User: The target is a DUF2007 domain-containing protein from Bacteroidota.

Target sequence: MTEIFITDIQTKAQADYVLKYLKAENSELKANYDLNETGLTFPCGHTIFRLEAETINSEKVLNLMKNWKINVEILEDKICKK

Starting binder sequence: MSINRLLELARMVVAGLKKGRKKYRMLFEFVSDMYPVKKEKWRKAGYESKVKEAESLLEEARKLIESQ

The two are predicted to dock like this:
């Protein structure tokens, strides 16, 4: 199962912290991120997190990031107007 | 972001769009916005063939979106 989250994370340090925490919570989780390197602001510009595991509790991931004051969404069918 | 990562994402986009999965339009926007930021760095690093592959995938994705 693969889930992609879009976030307003802007720094490697914050992204690394989130990634390490997620992997610590679920040792079977394969995860990576790709930082927003555009000049666009969220939600048009976003840092993505890709999570792969047999099961993913997407609601838990969303709540965790929101607790850290991160704007986050699951990748959905929408078009960002620029 | 590495060129190999971008290629992986672009392949996901094309595959998802071929299956009619509209959520991959947003992933396409991410990849297509990042590509021009990184393209010249990758060309200078000697990844020309991978850059051409990325352009081909993005063009295929664009055509798939336009046909939907």
């Amino acid at each position: 199962m693969t889930e992609i989250f879009i976030t307003d994370i802007q720094t490697k340090a914050q992204a690394d912290y989130v990634l390490k925490y997620l992997k610590a919570e679920n040792s079977e989780l394969k995860a990576n991120y790709d930082l927003n390197e555009t000049g666009l602001t969220f939600p048009c510009g976003h840092t993505i997190f890709r999570l792969e595991a047999e099961t993913i509790n997407s609601e838990k991931v969303l709540n965790l990031m929101k607790n850290w004051k991160i704007n986050v969404e699951i990748l959905e069918d929408k078009i960002c107007k620029k | 972001m590495s060129i190999n990562r971008l290629l992986e994402l672009a392949r996901m986009v094309v595959a998802g769009l071929k299956k009619g999965r509209k959520k991959y339009r947003m992933l396409f926007e991410f990849v297509s916005d990042m590509y021009p930021v990184k393209k010249e760095k990758w060309r200078k690093a000697g990844y020309e063939s991978k850059v051409k592959e990325a352009e081909s995938l993005l063009e295929e994705a664009r055509k798939l979106i336009e046909s939907q």

Every structure and outcome here comes from a computational prediction, with nothing measured in a lab.

In the first round, what does K23R do to the binder?

Model: It gives a poorer predicted binder, so the starting design remains the parent sequence. Position 23 lies in the binder's second helix, but neither version docks reliably enough for contacts to explain the difference.

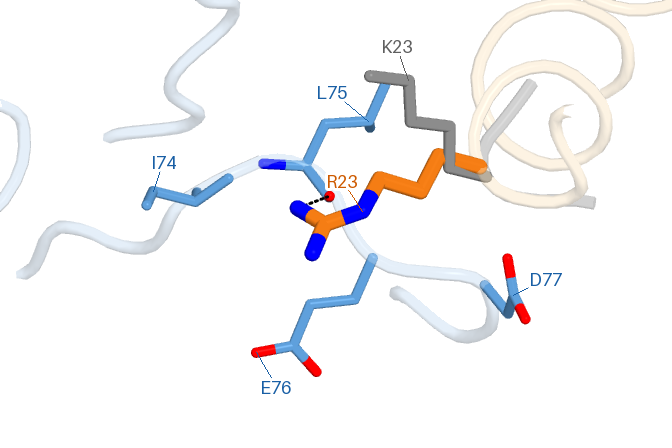
K23R near target I74, L75, E76 and D77, with the old side chain gray, the new one orange and target residues blue. Only one of the repeated predictions is pictured each time, with dashes for its possible hydrogen bonds; only those that persist from model to model count as bonds in the text.

User: What about Y24E+K39R, both in helix 2?

Model: The modelled interface improves, and this becomes the parent sequence. The binder now takes a defined position, with the negatively charged E24 forming a salt bridge to target R50. R39 has no consistent contact. The charge pair may help the binder settle, though neither change is tested alone here.

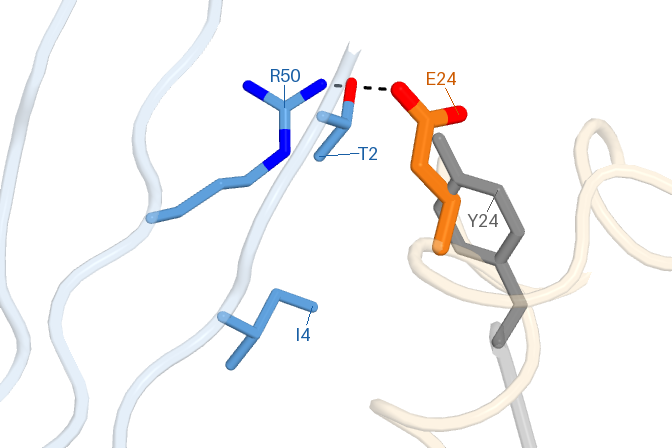
Y24E beside target T2, I4 and R50, with the old binder superimposed on the new pose.

User: How does K23R fare on this new background?

Model: The modelled interface deteriorates, and K23 stays. The lysine rests against target T2 and E3 and forms a salt bridge with E3. Arginine keeps the positive charge, yet the docking becomes uncertain, so charge alone is apparently not enough in this setting.

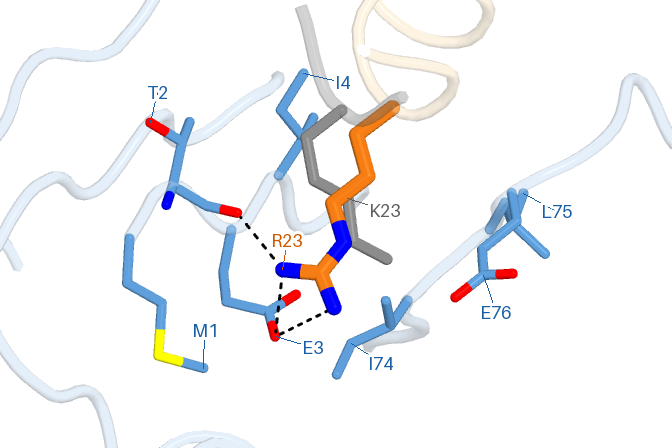
K23R among target residues including T2, E3, I4 and L75.

User: And R21F, in the loop before helix 2?

Model: The modelled interface is essentially unchanged, and the parent sequence keeps R21. Neither arginine nor phenylalanine holds a lasting contact there, which may be why so different a side chain is tolerated. Elsewhere, binder M34 loses its packing against target T38.

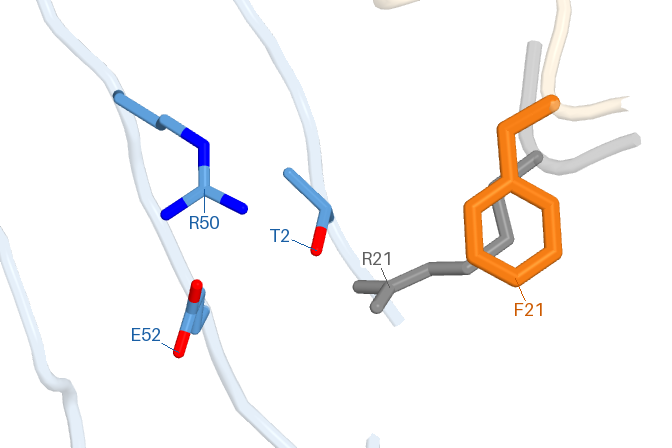
R21F with target T2, R50 and E52.

User: What happens with K22R?

Model: This is a better predicted binder, and it is carried forward. K22, early in helix 2, has no regular partner, whereas R22 forms a salt bridge with D77 in a target loop. Arginine's longer reach and broad guanidinium group probably make that carboxylate easier to engage.

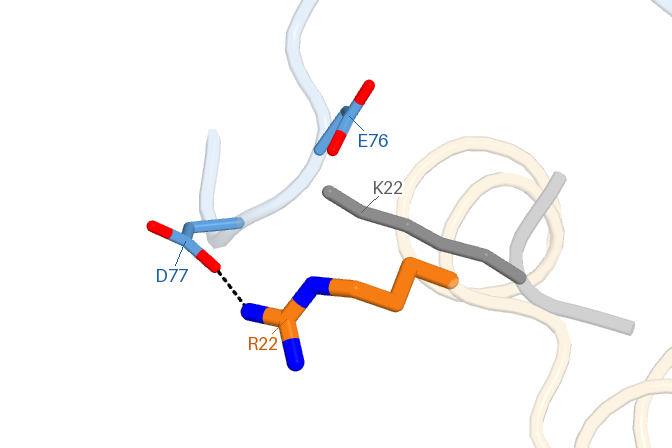
K22R next to target E76 and D77.

User: With R22 in place, what does K23R do?

Model: The modelled interface deteriorates sharply, so the parent sequence stands. K23 lies against target T2 and pairs with E3, while the variant has no dependable binding position. Two neighboring arginines evidently do not suffice.

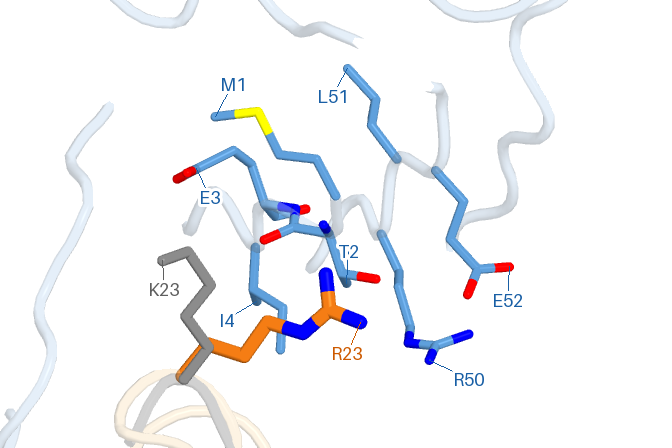
K23R overlaid on the parent's pose, near target T2, E3, I4 and R50.

User: How about M26R+K38E?

Model: The pair makes a much poorer predicted binder and is dropped. Both sit in helix 2, where M26 packs against target L75 and E76, and K38 forms a salt bridge with target E37. The variant cannot be placed with confidence. A charge beside the nonpolar L75 could be costly, as could a glutamate facing E37, but their effects cannot be separated.

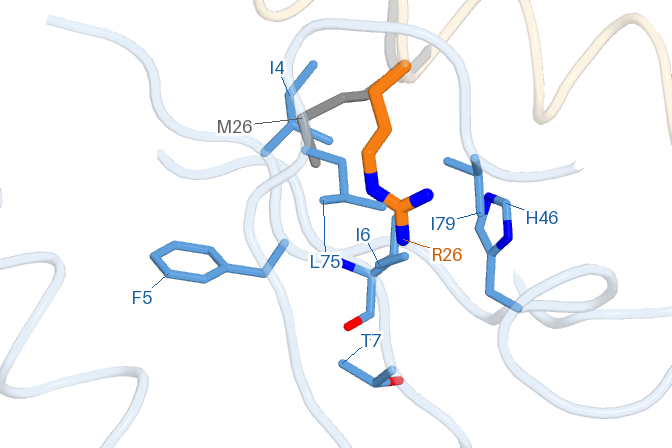
M26R overlaid on the parent's pose, among target residues including I4, I6, L75 and I79.

User: What comes of K23R+E29Q?

Model: The modelled interface deteriorates, and neither change is kept. R23 hydrogen-bonds to the backbone of target T2 and packs against L75, but lacks lysine's salt bridge to E3. Further along helix 2, E29 leans on target I79 and hydrogen-bonds to the C80 backbone, whereas Q29 only grazes that region. New packing of binder R5 on target D34, and binder K38 on target E37, does not seem to compensate.

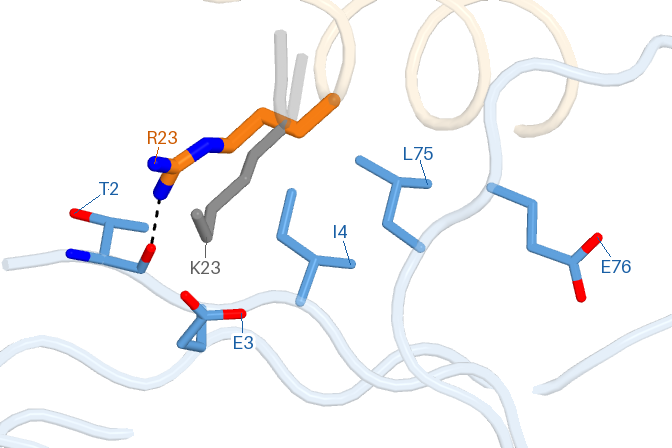
K23R with target T2, E3, I4, L75 and E76.

User: And M26Q+M34N?

Model: The result is a poorer predicted binder, leaving the parent sequence as it is. Q26 retains methionine's packing against target L75 and E76 and adds a hydrogen bond to the E76 backbone. Binder N34, also in helix 2, trades packing against target E37 and T38 for a hydrogen bond to the E37 backbone. Binder V37 gains contact with E37, while binder M1 leaves target D34. The lost packing may outweigh the new bonds.

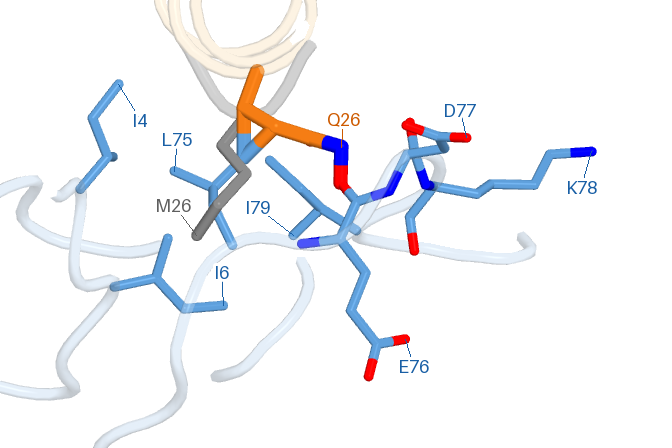
M26Q among target residues including I6, L75, E76 and D77.

User: What does K23R+E24Y do?

Model: The modelled interface deteriorates greatly, and both changes are discarded. The parent's K23 contacts with target T2 and E3 give way to an uncertain docking. E24 no longer has a consistent partner in the parent sequence, so its earlier bridge to target R50 cannot readily explain this.

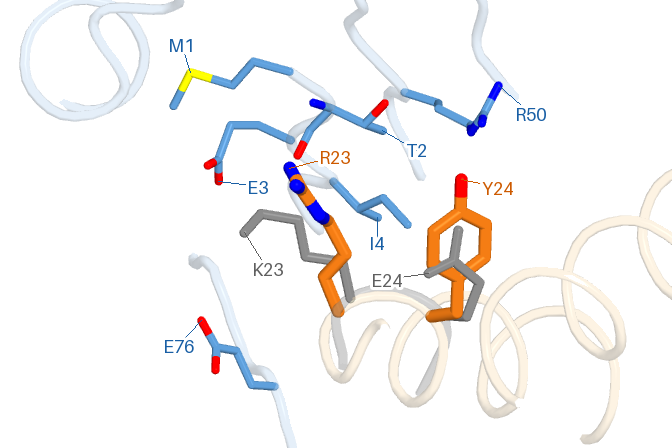
K23R+E24Y overlaid on the parent's pose, near target T2, E3, I4 and R50.

User: What about E24Y alone?

Model: That too is a far poorer predicted binder, so E24 stays. Restoring tyrosine is enough to unsettle the docking on this background. Since the glutamate holds no steady contact, the contacts do not explain why.

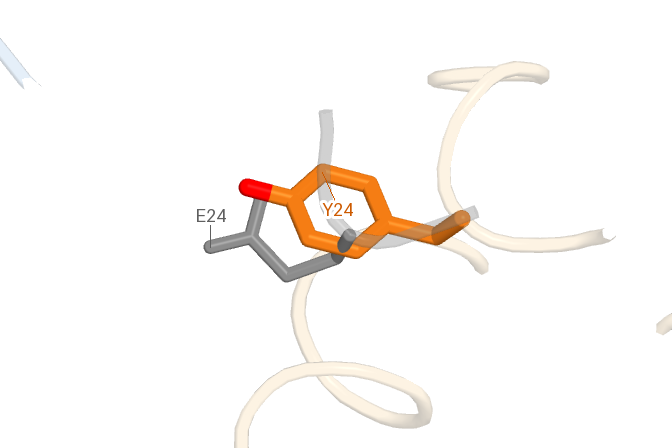
E24Y, with no target residue close enough to be drawn.

User: How does K23R+M26Q+E29Q turn out?

Model: The modelled interface improves greatly, and all three changes enter the parent sequence. R23 keeps the salt bridge to target E3, hydrogen-bonds to the T2 backbone and packs against L75 and E76. Q26 still rests on L75 and gains a hydrogen bond to the E76 backbone. Q29 keeps the bond to the C80 backbone and packs against C80 in place of I79. In helix 1, binder R5 now lies against target N32 and D34, and binder E8 pairs with target R50.

This variant differs from the poorer K23R+E29Q only by M26Q, so Q26 is decisive in this combination. Its amide can bond to the target backbone as methionine cannot, perhaps positioning the helix so that its neighbors fit.

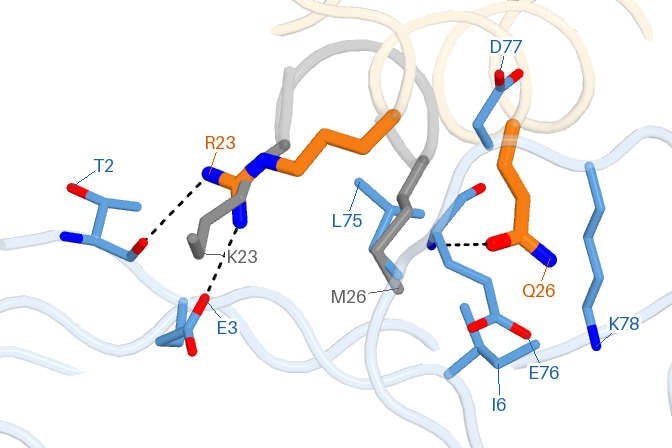
M26Q and K23R with target residues including T2, E3, L75 and E76.

User: What follows from R22K+Q26M?

Model: A much poorer predicted binder, so R22 and Q26 are retained. K22 still touches target D77 but loses the salt bridge, and M26 touches L75 without the hydrogen bond to E76. Helix 1 also loses contacts: binder R5 with target N32, E8 with R50, and L9 with I48. The two polar links may together position the whole binder.

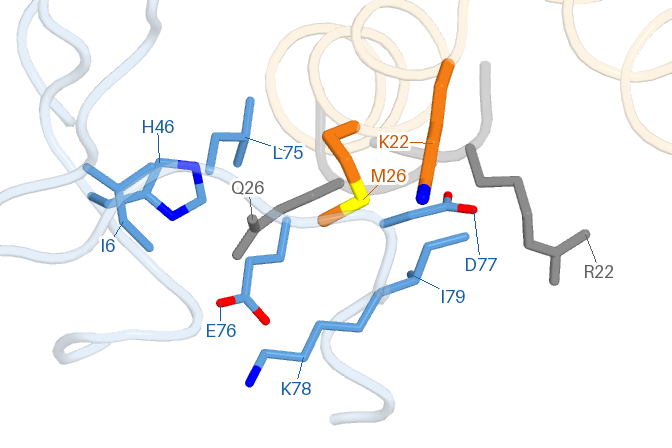
Q26M and R22K with target residues including L75, E76 and D77.

User: And K18R+K38N?

Model: With these the modelled interface improves, and both are adopted. Position 18, in helix 1, has no lasting contact as either residue. At 38, lysine's packing and salt bridge with target E37 become a hydrogen bond from asparagine. A short, neutral donor appears adequate there, although the gain cannot be assigned to either change.

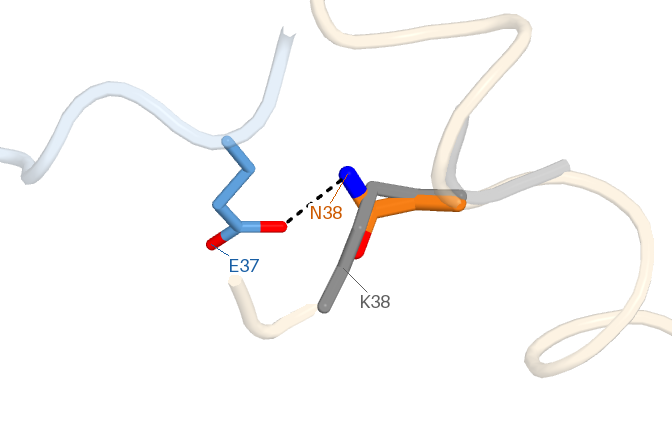
K38N beside target E37.

User: What is the effect of M1N+E8R+L27M?

Model: The modelled interface deteriorates severely, and the parent sequence is kept. Binder M1 packs against target D34, and its backbone hydrogen-bonds to E37. E8 pairs with target R50, while L27, in helix 2, only brushes I4, I48 and L75. The variant has no reliable docking. E8R is a plausible culprit because it sets a positive charge against R50, but the other two changes could contribute.

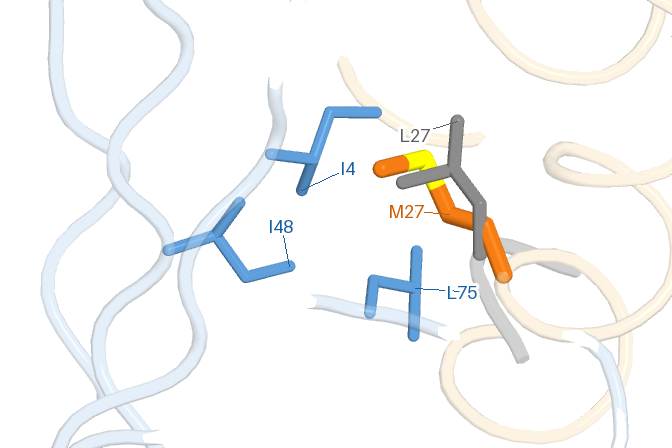
L27M near target I4, I48 and L75.

User: What about E48V+S56R, in the binder's third helix?

Model: This is a far poorer predicted binder and is not kept. Neither position makes regular contact with the target before or after, though binder R23 loses its packing against target L75. An indirect effect on the helical bundle is possible, but the contacts leave so large a decline unexplained.

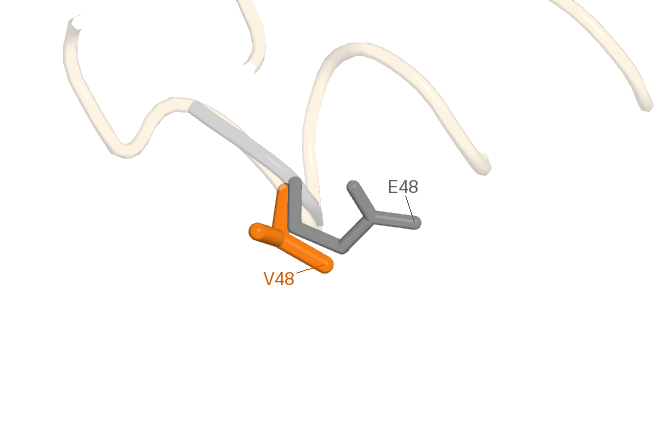
E48V, with no target residue near enough to be shown.

User: How does N4E+E24Y fare?

Model: It is a better predicted binder and becomes the parent sequence. Neither position 4, in helix 1, nor position 24 has a consistent contact in either version, and binder R23 loses its hydrogen bond to target T2. The contacts therefore offer no explanation. E24Y is harmful on the earlier background, so its effect seems to depend on the surrounding sequence, possibly including N4E.

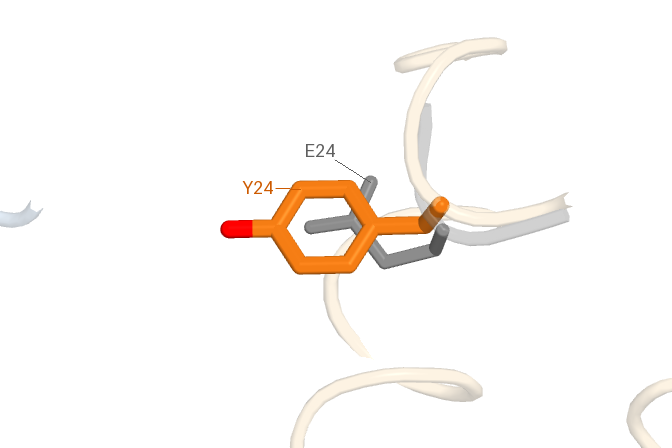
E24Y, with no target residue within drawing distance.

User: What does R22Q do?

Model: The modelled interface deteriorates markedly, so R22 remains. Glutamine still packs against target D77 but has no charge for a salt bridge. Binder R23 regains its bond to target T2, while binder Q26 loses contact with target I6, and L27 with L75. Together with the lysine results, this suggests that both arginine's charge and its shape matter here.

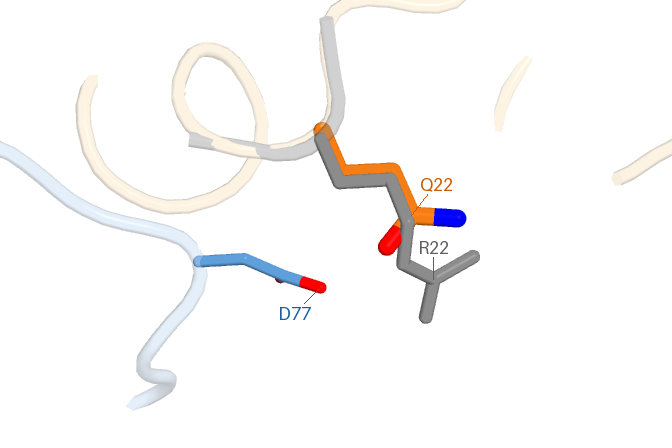
R22Q beside target D77.

User: And L9M+M12V, in helix 1?

Model: They yield a much poorer predicted binder and are left out. M9 packs against target I48 as leucine does, but the short, branched V12 scarcely reaches target R50, which M12 lies against. Helix 2 loosens too: binder R23 and L27 lose target L75, and Q26 loses I6. Reduced reach at 12 is a reasonable suspect, though L9M may share responsibility.

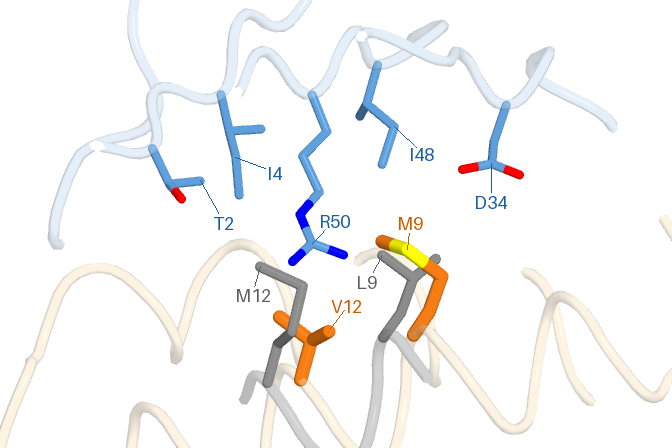
L9M+M12V with target T2, I4, D34, I48 and R50.

User: Which design is best overall, and what does this target want from a binder?

Model: The best is the parent sequence established by N4E+E24Y. It is a far better predicted binder than the start, with a confidently modelled interface. It carries N4E+K18R+K22R+K23R+M26Q+E29Q+K38N+K39R, and position 24 is back to tyrosine.

Final binder sequence: MSIERLLELARMVVAGLRKGRRRYRQLFQFVSDMYPVNREKWRKAGYESKVKEAESLLEEARKLIESQ

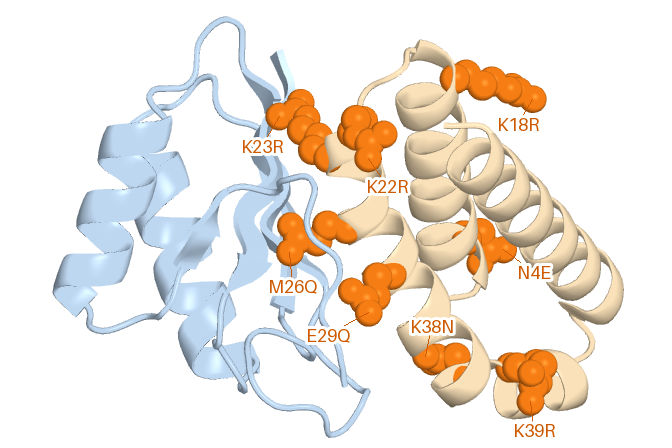
The whole final complex, with the target pale blue, the binder pale orange and side chains that differ from the start as orange spheres.

The predictions favor a second helix that combines charge pairing with hydrogen bonds to the target backbone. Arginine at binder position 22 pairs with target D77, joined by binder R25. Glutamines at 26 and 29 bond to the backbones of target E76 and C80. Arginine at 23 reaches target E3 and L75, but is favored only alongside both glutamines. Further along, binder D33 pairs with target K82, and N38 hydrogen-bonds to target E37.

The modelled packing uses sizeable nonpolar side chains: binder L9 on target I48, M12 on R50, L27 on L75, F30 on D34, H46 and I48, and M34 on E37 and T38. Binder M1 and R5 engage target D34, and an acidic residue at binder position 8 meets target R50. None of these positions is tested by a single change, so their individual importance is less certain.

The predictions argue against replacing R22 with lysine or glutamine, or introducing R23 alone. More tentatively, since the evidence comes from combined changes, they disfavor a positive charge facing target R50, a negative charge facing target E37, arginine at binder position 26, and shorter side chains at binder positions 12 and 34. Even positions without direct contact, such as 24, need judging in the context of the whole sequence.